The starting design was an 87-residue helical minibinder that laid its fourth helix across a bacterial VapC family toxin from a type II toxin-antitoxin system.

Target sequence: MKILLDTHLLIWAKTLPARLPQAAREAIVDELAAPYFSTVSIWEASIKFGLGRDDSSLVEPRRLRSVLLESGFEELDLSARHALAVSDLPLHHGDPFDRMLITQAKLEAMLFLTADKELAEYGDPVRLVG

Starting binder: MPRRSLREILESLSPEERAEFLLEDNEEDFRRYEEEGVSFDEFVEELEDYDEEEIVFRVLMFMILIETYRAAKREGGRAAFIRLLMQ

The predicted pose of the binder on its target:
């Protein structure tokens, strides 16, 4: 099962593992699961958690990406097909990063894990953890 | 009717000029997105004629800019937007 983690879960997995919900932790270590991160999340981390916010050295986008790859995560690139399909997603939530991640998960047949209750309103493939 | 790549335009500008260009070029679209609920659809419709690399770049830039615009509104408007982009 391919799983795509939202940006906050990725950051928690590498900086604050105690905050990672148990369901997300179990999904990451499951040998039958293939954990992914999107390049979109690397950009989101750069903007939301970069300079001028908490001194999260692992939030630096190149370092976060490197650590995720070393941990066995696969990278999902953003394609034009993904980008153009975002308009097909209903307007439940205004955050363009979340909308793009959900769009990618739909197009690539991945389960999208998130701790954000508002995103559960999208339904499949969104899976609320935590 | 030349369609210069956004990357080429930005490369010709200083960091502060880039921030001002991006705000000026997109501020009405950001406001409409925030206040009127206009979907990404209108923005995406203008991208069909670009090649795939340009489409990806422009969509990523719009996503980054809208999030920066939201953060800037919380921190001091136009000046905050420019400051955040220059980081």
């Amino acid at each position: 099962m391919k799983i795509l983690l939202d940006t906050h879960l990725l950051i928690w997995a590498k900086t604050l593992p105690a905050r990672l919900p148990q369901a997300a932790r179990e999904a990451i270590v499951d040998e039958l699961a293939a954990p992914y991160f999107s390049t979109v999340s690397i950009w989101e981390a750069s903007i939301k958690f970069g300079l001028g916010r908490d001194d999260s050295s692992l939030v630096e986008p190149r370092r976060l990406r490197s650590v995720l790859l070393e941990s066995g995560f696969e990278e999902l690139d953003l394609s034009a097909r993904h980008a153009l399909a975002v308009s097909d997603l209903p307007l439940h939530h205004g955050d363009p990063f979340d909308r793009m991640l959900i769009t990618q998960a739909k197009l690539e047949a991945m389960l999208f894990l998130t701790a954000d209750k508002e995103l559960a309103e999208y339904g499949d493939p969104v899976r609320l953890v935590g | 009717m030349p369609r210069r790549s956004l990357r080429e335009i930005l490369e010709s500008l200083s960091p502060e000029e880039r921030a001002e260009f991006l705000l000026e070029d997109n501020e009405e679209d950001f406001r409409r997105y925030e206040e009127e609920g206009v979907s990404f659809d209108e923005f995406v419709e203008e991208l069909e004629d670009y090649d795939e690399e340009e489409i990806v770049f422009r969509v990523l830039m719009f996503m980054i800019l809208i999030e920066t615009y939201r953060a800037a509104k919380r921190e001091g408007g136009r000046a905050a937007f420019i400051r955040l982009l220059m980081q």

Nothing was measured in a lab: every structure and outcome here was a computed prediction.

Along binder helix 4, E52, I55, V56 and V59 covered the target's L78, S79, A80, A83 and L84. Binder L60, I64 and E67 lay over target W43 and I47, while binder M63 met target P96, F97 and M100. From helix 3, F40, D41 and V44 reached target L84, V86 and S87. Binder Y33 and R70 hydrogen-bonded to the backbone of target G94. Each step edited the best binder so far, called the baseline.

Step 1 made F40M and E67Y, and the variant ranked about level with the baseline for predicted binding. Methionine kept the contact with target V86, and tyrosine reached beyond target I47 to K48, L51 and F97. Binder E75 gained a salt bridge to target R53, while binder D41 left target S87. Broader contact brought no net benefit, and neither edit was kept.

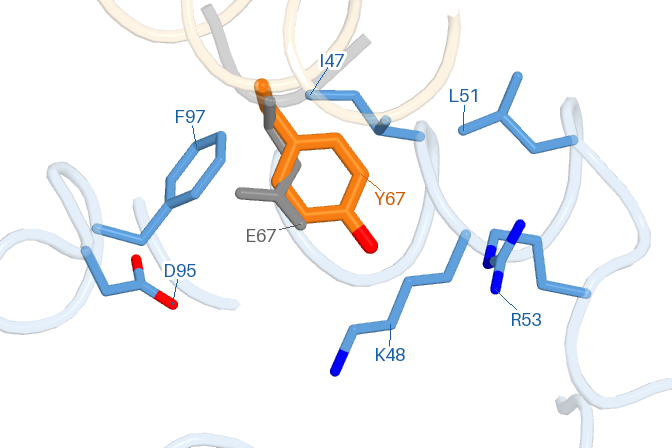
E67Y, with the old side chain gray, the new one orange, and target I47, K48, L51, R53, D95 and F97 blue. Throughout, dashed lines are the polar contacts of just the one model drawn; some don't hold up in repeat predictions, and the text doesn't count them.

In step 2, where F43Y and E75R were made, predicted affinity climbed, and both entered the baseline. Position 43 had no stable target contact before or after, while the new arginine only grazed target L51 and G52. These contacts hardly explained the gain, and neither edit could be credited alone.

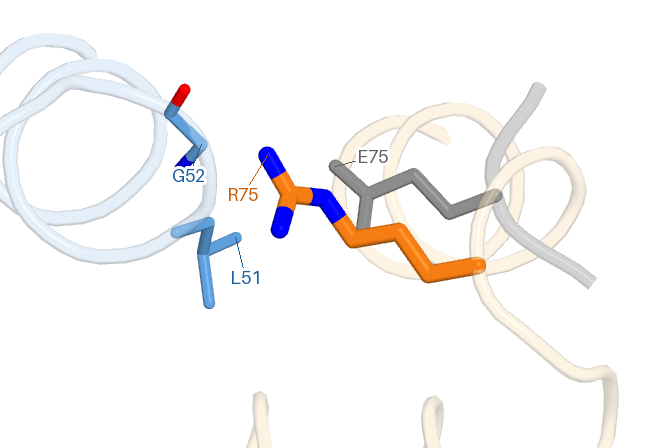
E75R beside target L51 and G52.

With E45R and I64R in step 3, the binder was predicted to grip the target far better, and both were carried forward. R45 stayed against target S87 and added a hydrogen bond to its backbone. R64 lay on target W43 and I47, as isoleucine had. Arginine may suit that spot because its long stem and flat charged tip can rest against an aromatic ring. Elsewhere, binder Y33 gained contact with target P96, and binder L60 a backbone hydrogen bond with target W43.

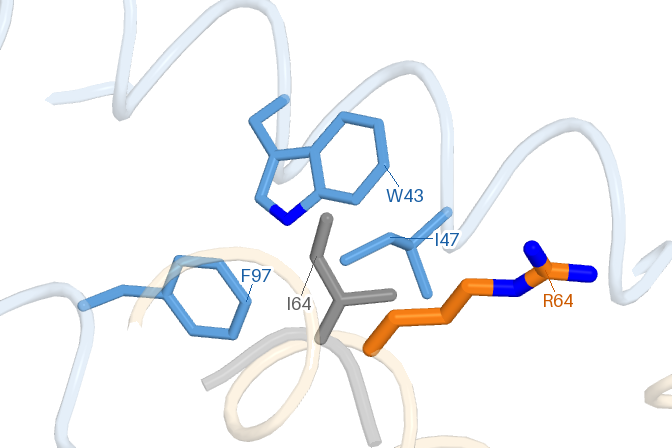
I64R with target W43, I47 and F97.

What I55L and E67Q did to predicted binding in step 4 was reduce it sharply, so the baseline stood. I55 had fitted against target A80 and L84. E67 had touched target I47 and F97, near the like charge of target D95. Removing that repulsion might have seemed helpful, but the variant could not be placed reliably, leaving the cause open.

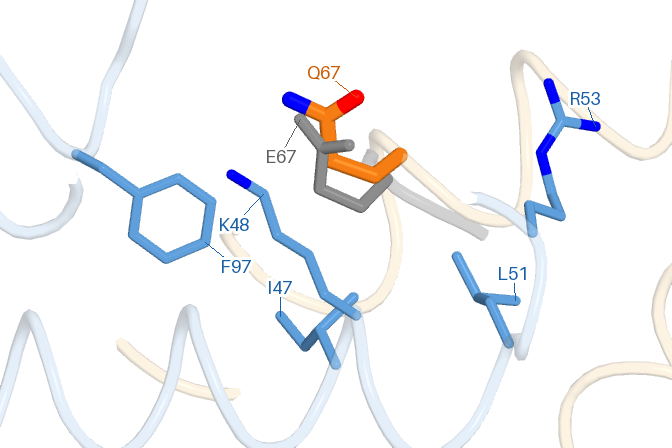
E67Q among target I47, K48, L51, R53 and F97.

In step 5, the modelled effect of V59F, M63F and L84A was strongly detrimental, and they were discarded. V59 had rested on target A83, M63 on target P96 and F97, and binder L84 on target L51. No dependable bound arrangement emerged. The rings may have crowded snug sites, or alanine may have removed useful packing.

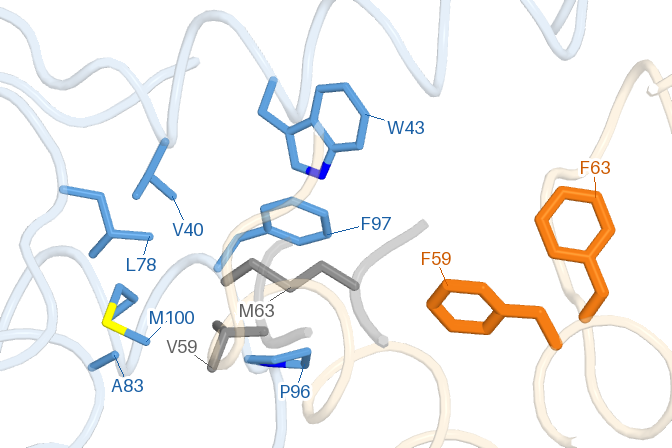
M63F and V59F laid onto the earlier pose, near target W43, A83, P96, F97 and M100.

Benchmarked against the baseline, step 6's N26L and F30L variant ranked about equally for predicted binding and was not kept. Neither helix 2 position engaged the target steadily before or after, which fitted the result, although binder R45 lost its contact with target S87.

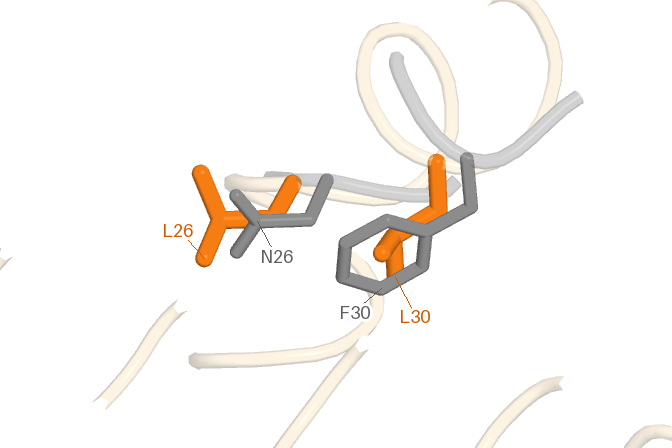
N26L and F30L, with no target residue close enough to draw.

When step 7 made I55L, M63I and E67M, expected affinity fell steeply, and the edits were dropped. The original residues had covered target A80 and L84, P96 and F97, and I47. Their replacements had no trustworthy placement. All were hydrophobic, which suggested that greasiness alone was not enough for this surface.

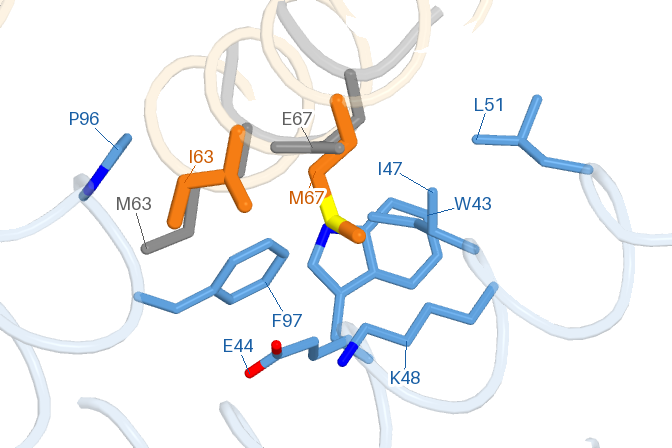
E67M and M63I with target W43, I47, L51, P96 and F97.

With E52D and L84E in step 8, the modelled grip was far worse, and the baseline remained. E52 had lain against target A80, and binder L84 against target L51. The new pose was uncertain, but aspartate may have lacked reach, or glutamate may have been a poor neighbour for the target's leucine.

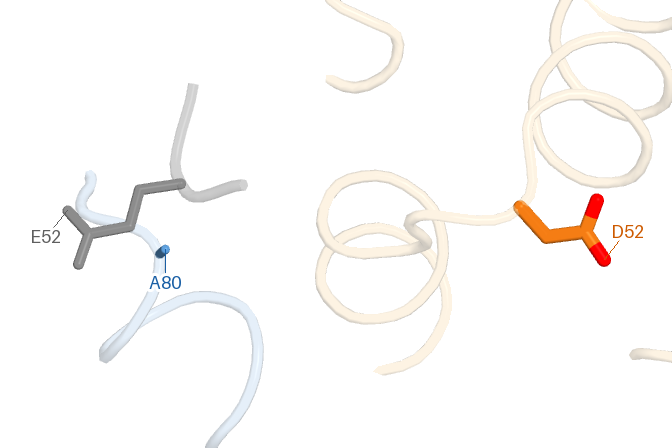
E52D laid onto the earlier pose, beside target A80.

What I66L and A71E did to computed binding in step 9 was essentially nothing, so neither was adopted. Leucine settled against target P96, which isoleucine had only brushed. Glutamate touched target L51, as alanine had. Both edits appeared to be tolerated.

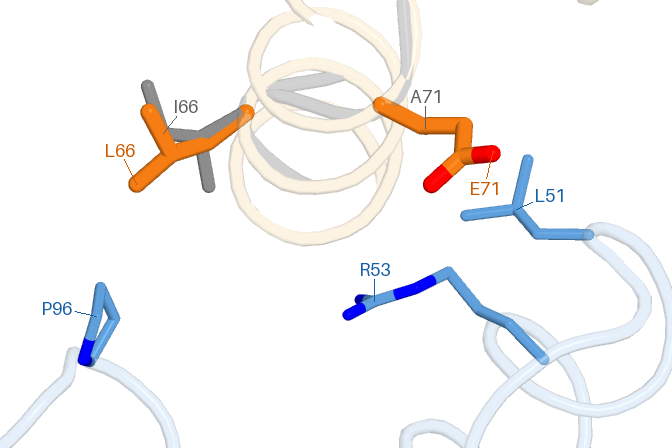
A71E and I66L near target L51, R53 and P96.

In step 10, the predicted effect of V56F and E67R was severely detrimental, and both were rejected. V56 had nestled against target L78, S79 and A80, and E67 against target I47 and F97. With no reliable complex to inspect, an oversized ring at 56 and a positive charge near target K48 and R53 were both plausible causes.

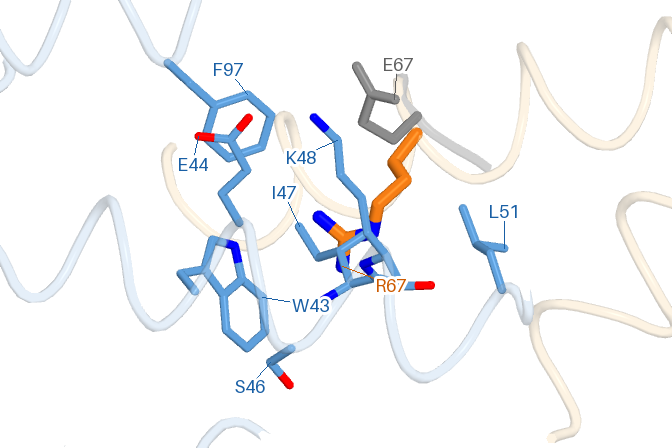
E67R laid onto the earlier pose, among target W43, I47, K48, L51 and F97.

Step 11 combined F62Y, A71E and L85M, and the variant ranked higher for predicted binding, becoming the baseline. Positions 62 and 85 made no lasting target contact in either form. E71 kept the contact with target L51 and formed a salt bridge with target R53, as binder E67 now did too. That pairing could explain the gain, but A71E had brought neither bridge nor benefit in step 9, so its companions may have mattered.

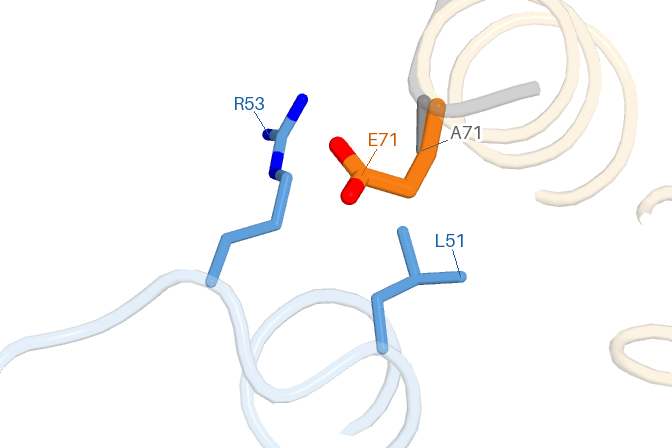
A71E beside target L51 and R53.

Where step 12 made R45E, Y62V and R64Y, computed affinity dropped a long way, and none was retained. Glutamate still touched target S87 and hydrogen-bonded to it, position 62 stayed off the target, and tyrosine still covered target W43 and I47. The contacts did not explain the loss. However, both arginines from step 3 were gone, supporting the inference that at least one was valuable.

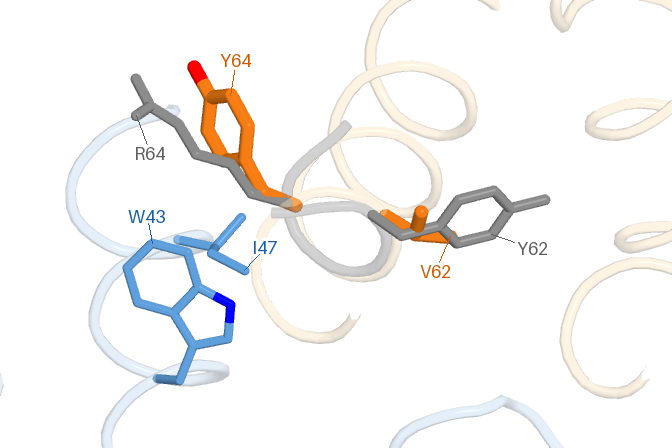
R64Y and Y62V with target W43 and I47.

With Y33M and F40Y in step 13, the binder was expected to hold the target far less well, so the baseline stayed. Y33 had bonded to the backbone of target G94 and touched target P96, while F40 had sat against target V86, P96 and M100. The variant's placement was unresolved. Methionine lacks tyrosine's hydrogen-bonding hydroxyl, and adding a hydroxyl at 40 may have disturbed a nonpolar patch.

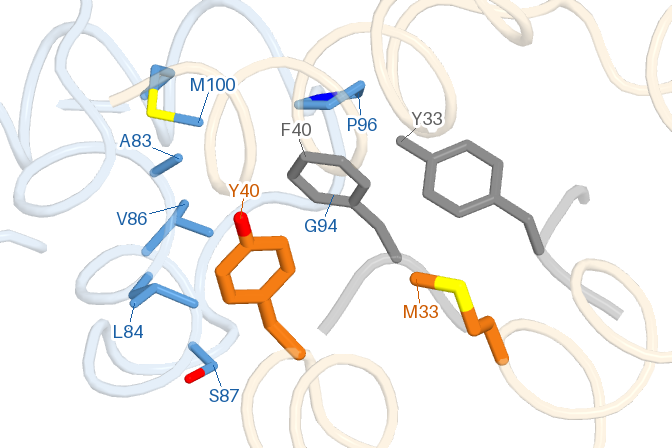
F40Y and Y33M laid onto the earlier pose, near target V86, G94, P96 and M100.

In step 14, V44Q and E48I greatly reduced predicted binding and were set aside. V44 had pressed against target L84 and V86, whereas E48 had only skimmed target L84. A polar amide on that hydrophobic surface seemed the likelier problem, though no convincing pose was available to check it.

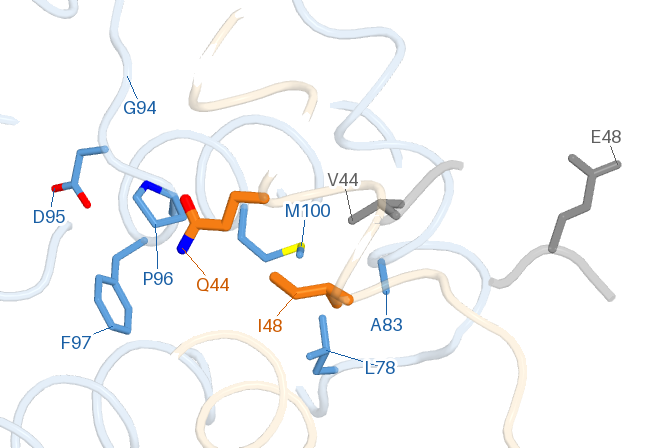
V44Q and E48I laid onto the earlier pose, with target L78, A83, P96, F97 and M100.

The computed effect of R45S and R75D in step 15 was detrimental, and neither was kept. Serine scarcely reached target S87, where arginine had rested. Position 75 traded a hydrogen bond to the backbone of target L51 for a salt bridge with target R53, while binder E67 lost its own bridge to that residue. The new acid may merely have competed for an occupied partner.

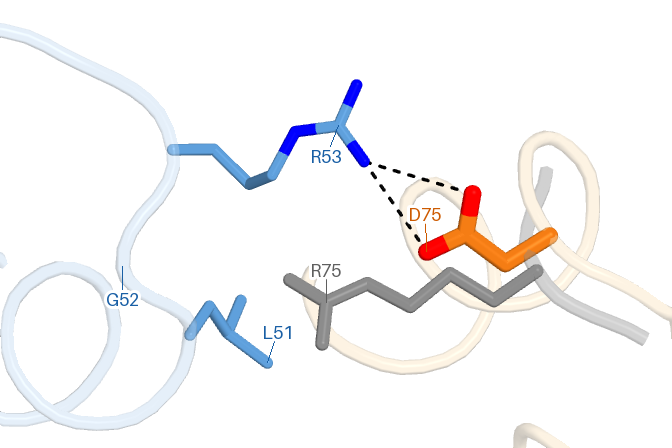
R75D beside target L51, G52 and R53.

Set against the baseline, step 16's F40M, D41Y and M63I variant ranked far lower for predicted binding and was dropped. Position 40 lost target V86 and M100 and only grazed P96. Y41 kept target S87 but gave up aspartate's salt bridge with target R99. I63 held target P96 and F97 but missed M100. Any of these losses could have contributed.

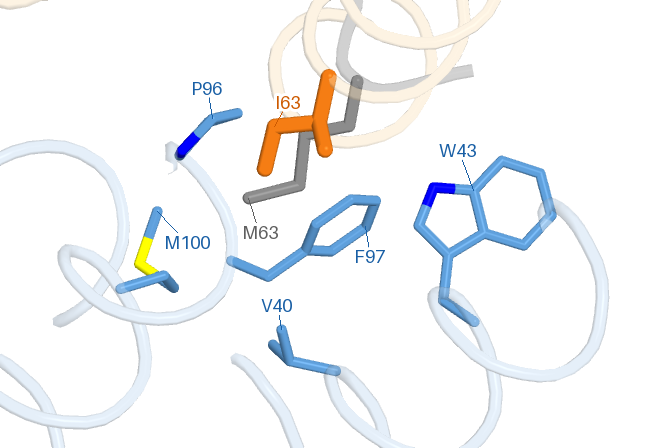
M63I among target V40, W43, P96, F97 and M100.

Once E48D and L84F were made in step 17, modelled affinity fell sharply, and the baseline held. E48 had only brushed the target's L84, while the binder's L84 had leaned on target L51. The variant had no reliable pose. Alanine, glutamate and phenylalanine at binder position 84 had each accompanied a large loss, hinting that leucine fitted particularly well, though none was tested alone.

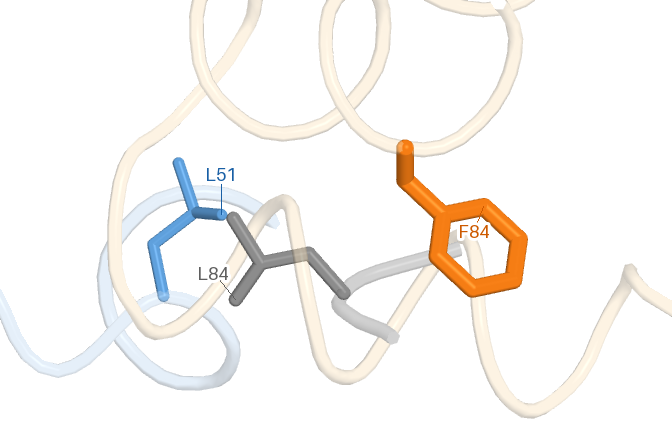
L84F laid onto the earlier pose, beside target L51.

With F30L, I66L and A79E in step 18, the predicted grip was about the same, and the edits were not carried forward. Positions 30 and 79 remained without stable target contacts. L66 picked up target P96, as in step 9, again with no evident benefit.

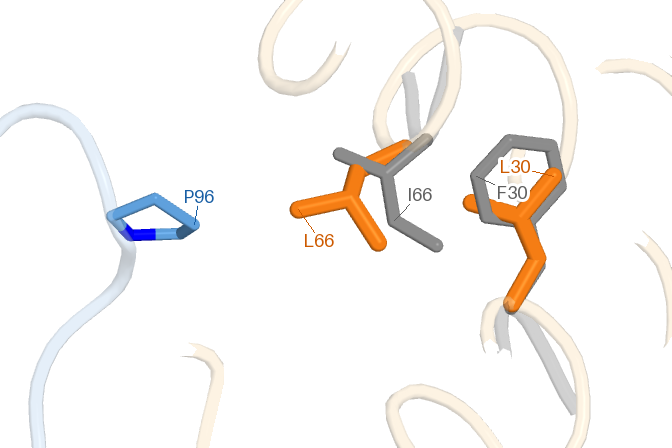
I66L and F30L, with target P96.

What E67R and E71D did to expected binding in step 19 was reduce it drastically, so both were rejected. Each glutamate had bridged to target R53, with E67 also touching target I47 and F97, and E71 target L51. The variant could not be positioned with confidence. Arginine may have repelled target R53, consistent with step 10, and the shorter aspartate may have struggled to reach it.

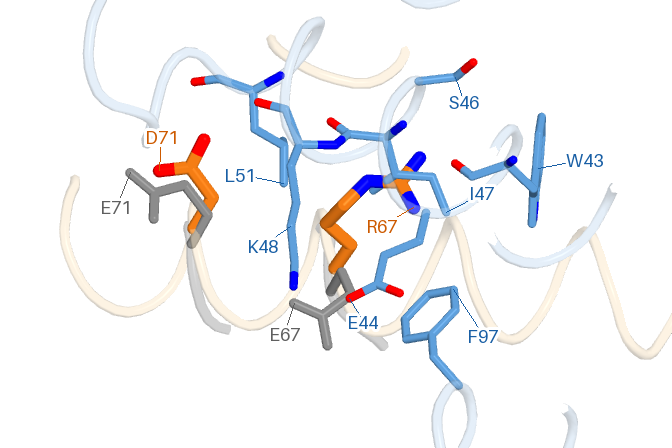
E67R and E71D laid onto the earlier pose, near target W43, I47, K48, L51 and F97.

The best design was therefore the one from step 11, carrying F43Y, E45R, F62Y, I64R, A71E, E75R and L85M. It ranked far above the start for predicted binding, with a confidently modelled interface.

Final binder: MPRRSLREILESLSPEERAEFLLEDNEEDFRRYEEEGVSFDEYVRELEDYDEEEIVFRVLMYMRLIETYREAKRRGGRAAFIRLMMQ

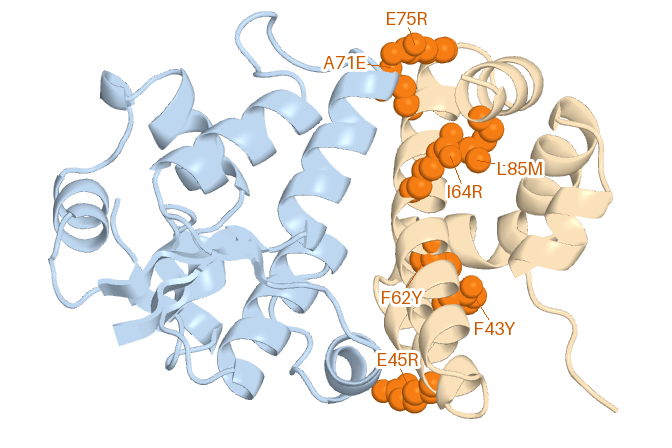
The whole final complex, with the target pale blue, the binder pale orange, and side chains that differ from the start as orange spheres.

The predictions favored a closely fitted hydrophobic centre. Binder F40 and M63 covered the target patch around P96 and M100, while binder V44, I55, V56, V59 and L60 lined the target stretch from L78 to V86. A leucine at binder position 84 met target L51.

Around that centre, they favored polar side chains with particular partners: binder Y33 for the backbone of target G94, an acid at 41 for target R99, and glutamates at 67 and 71 for target R53. The largest gain came with arginines at binder positions 45 and 64, against target S87 and W43 respectively. Another arginine, at 75, reached the backbone of target L51.

Because edits always came in groups, the warnings are inferences. The predictions disfavored variants with aromatic rings at binder positions 56, 59 or 63, leucine at 55, isoleucine at 63, added polarity at 40 or 44, a positive charge at 67, or a replacement for leucine at 84. They also gave little reward for extra contact alone, favoring designs that preserved the central fit while adding complementary charges and hydrogen bonds around it.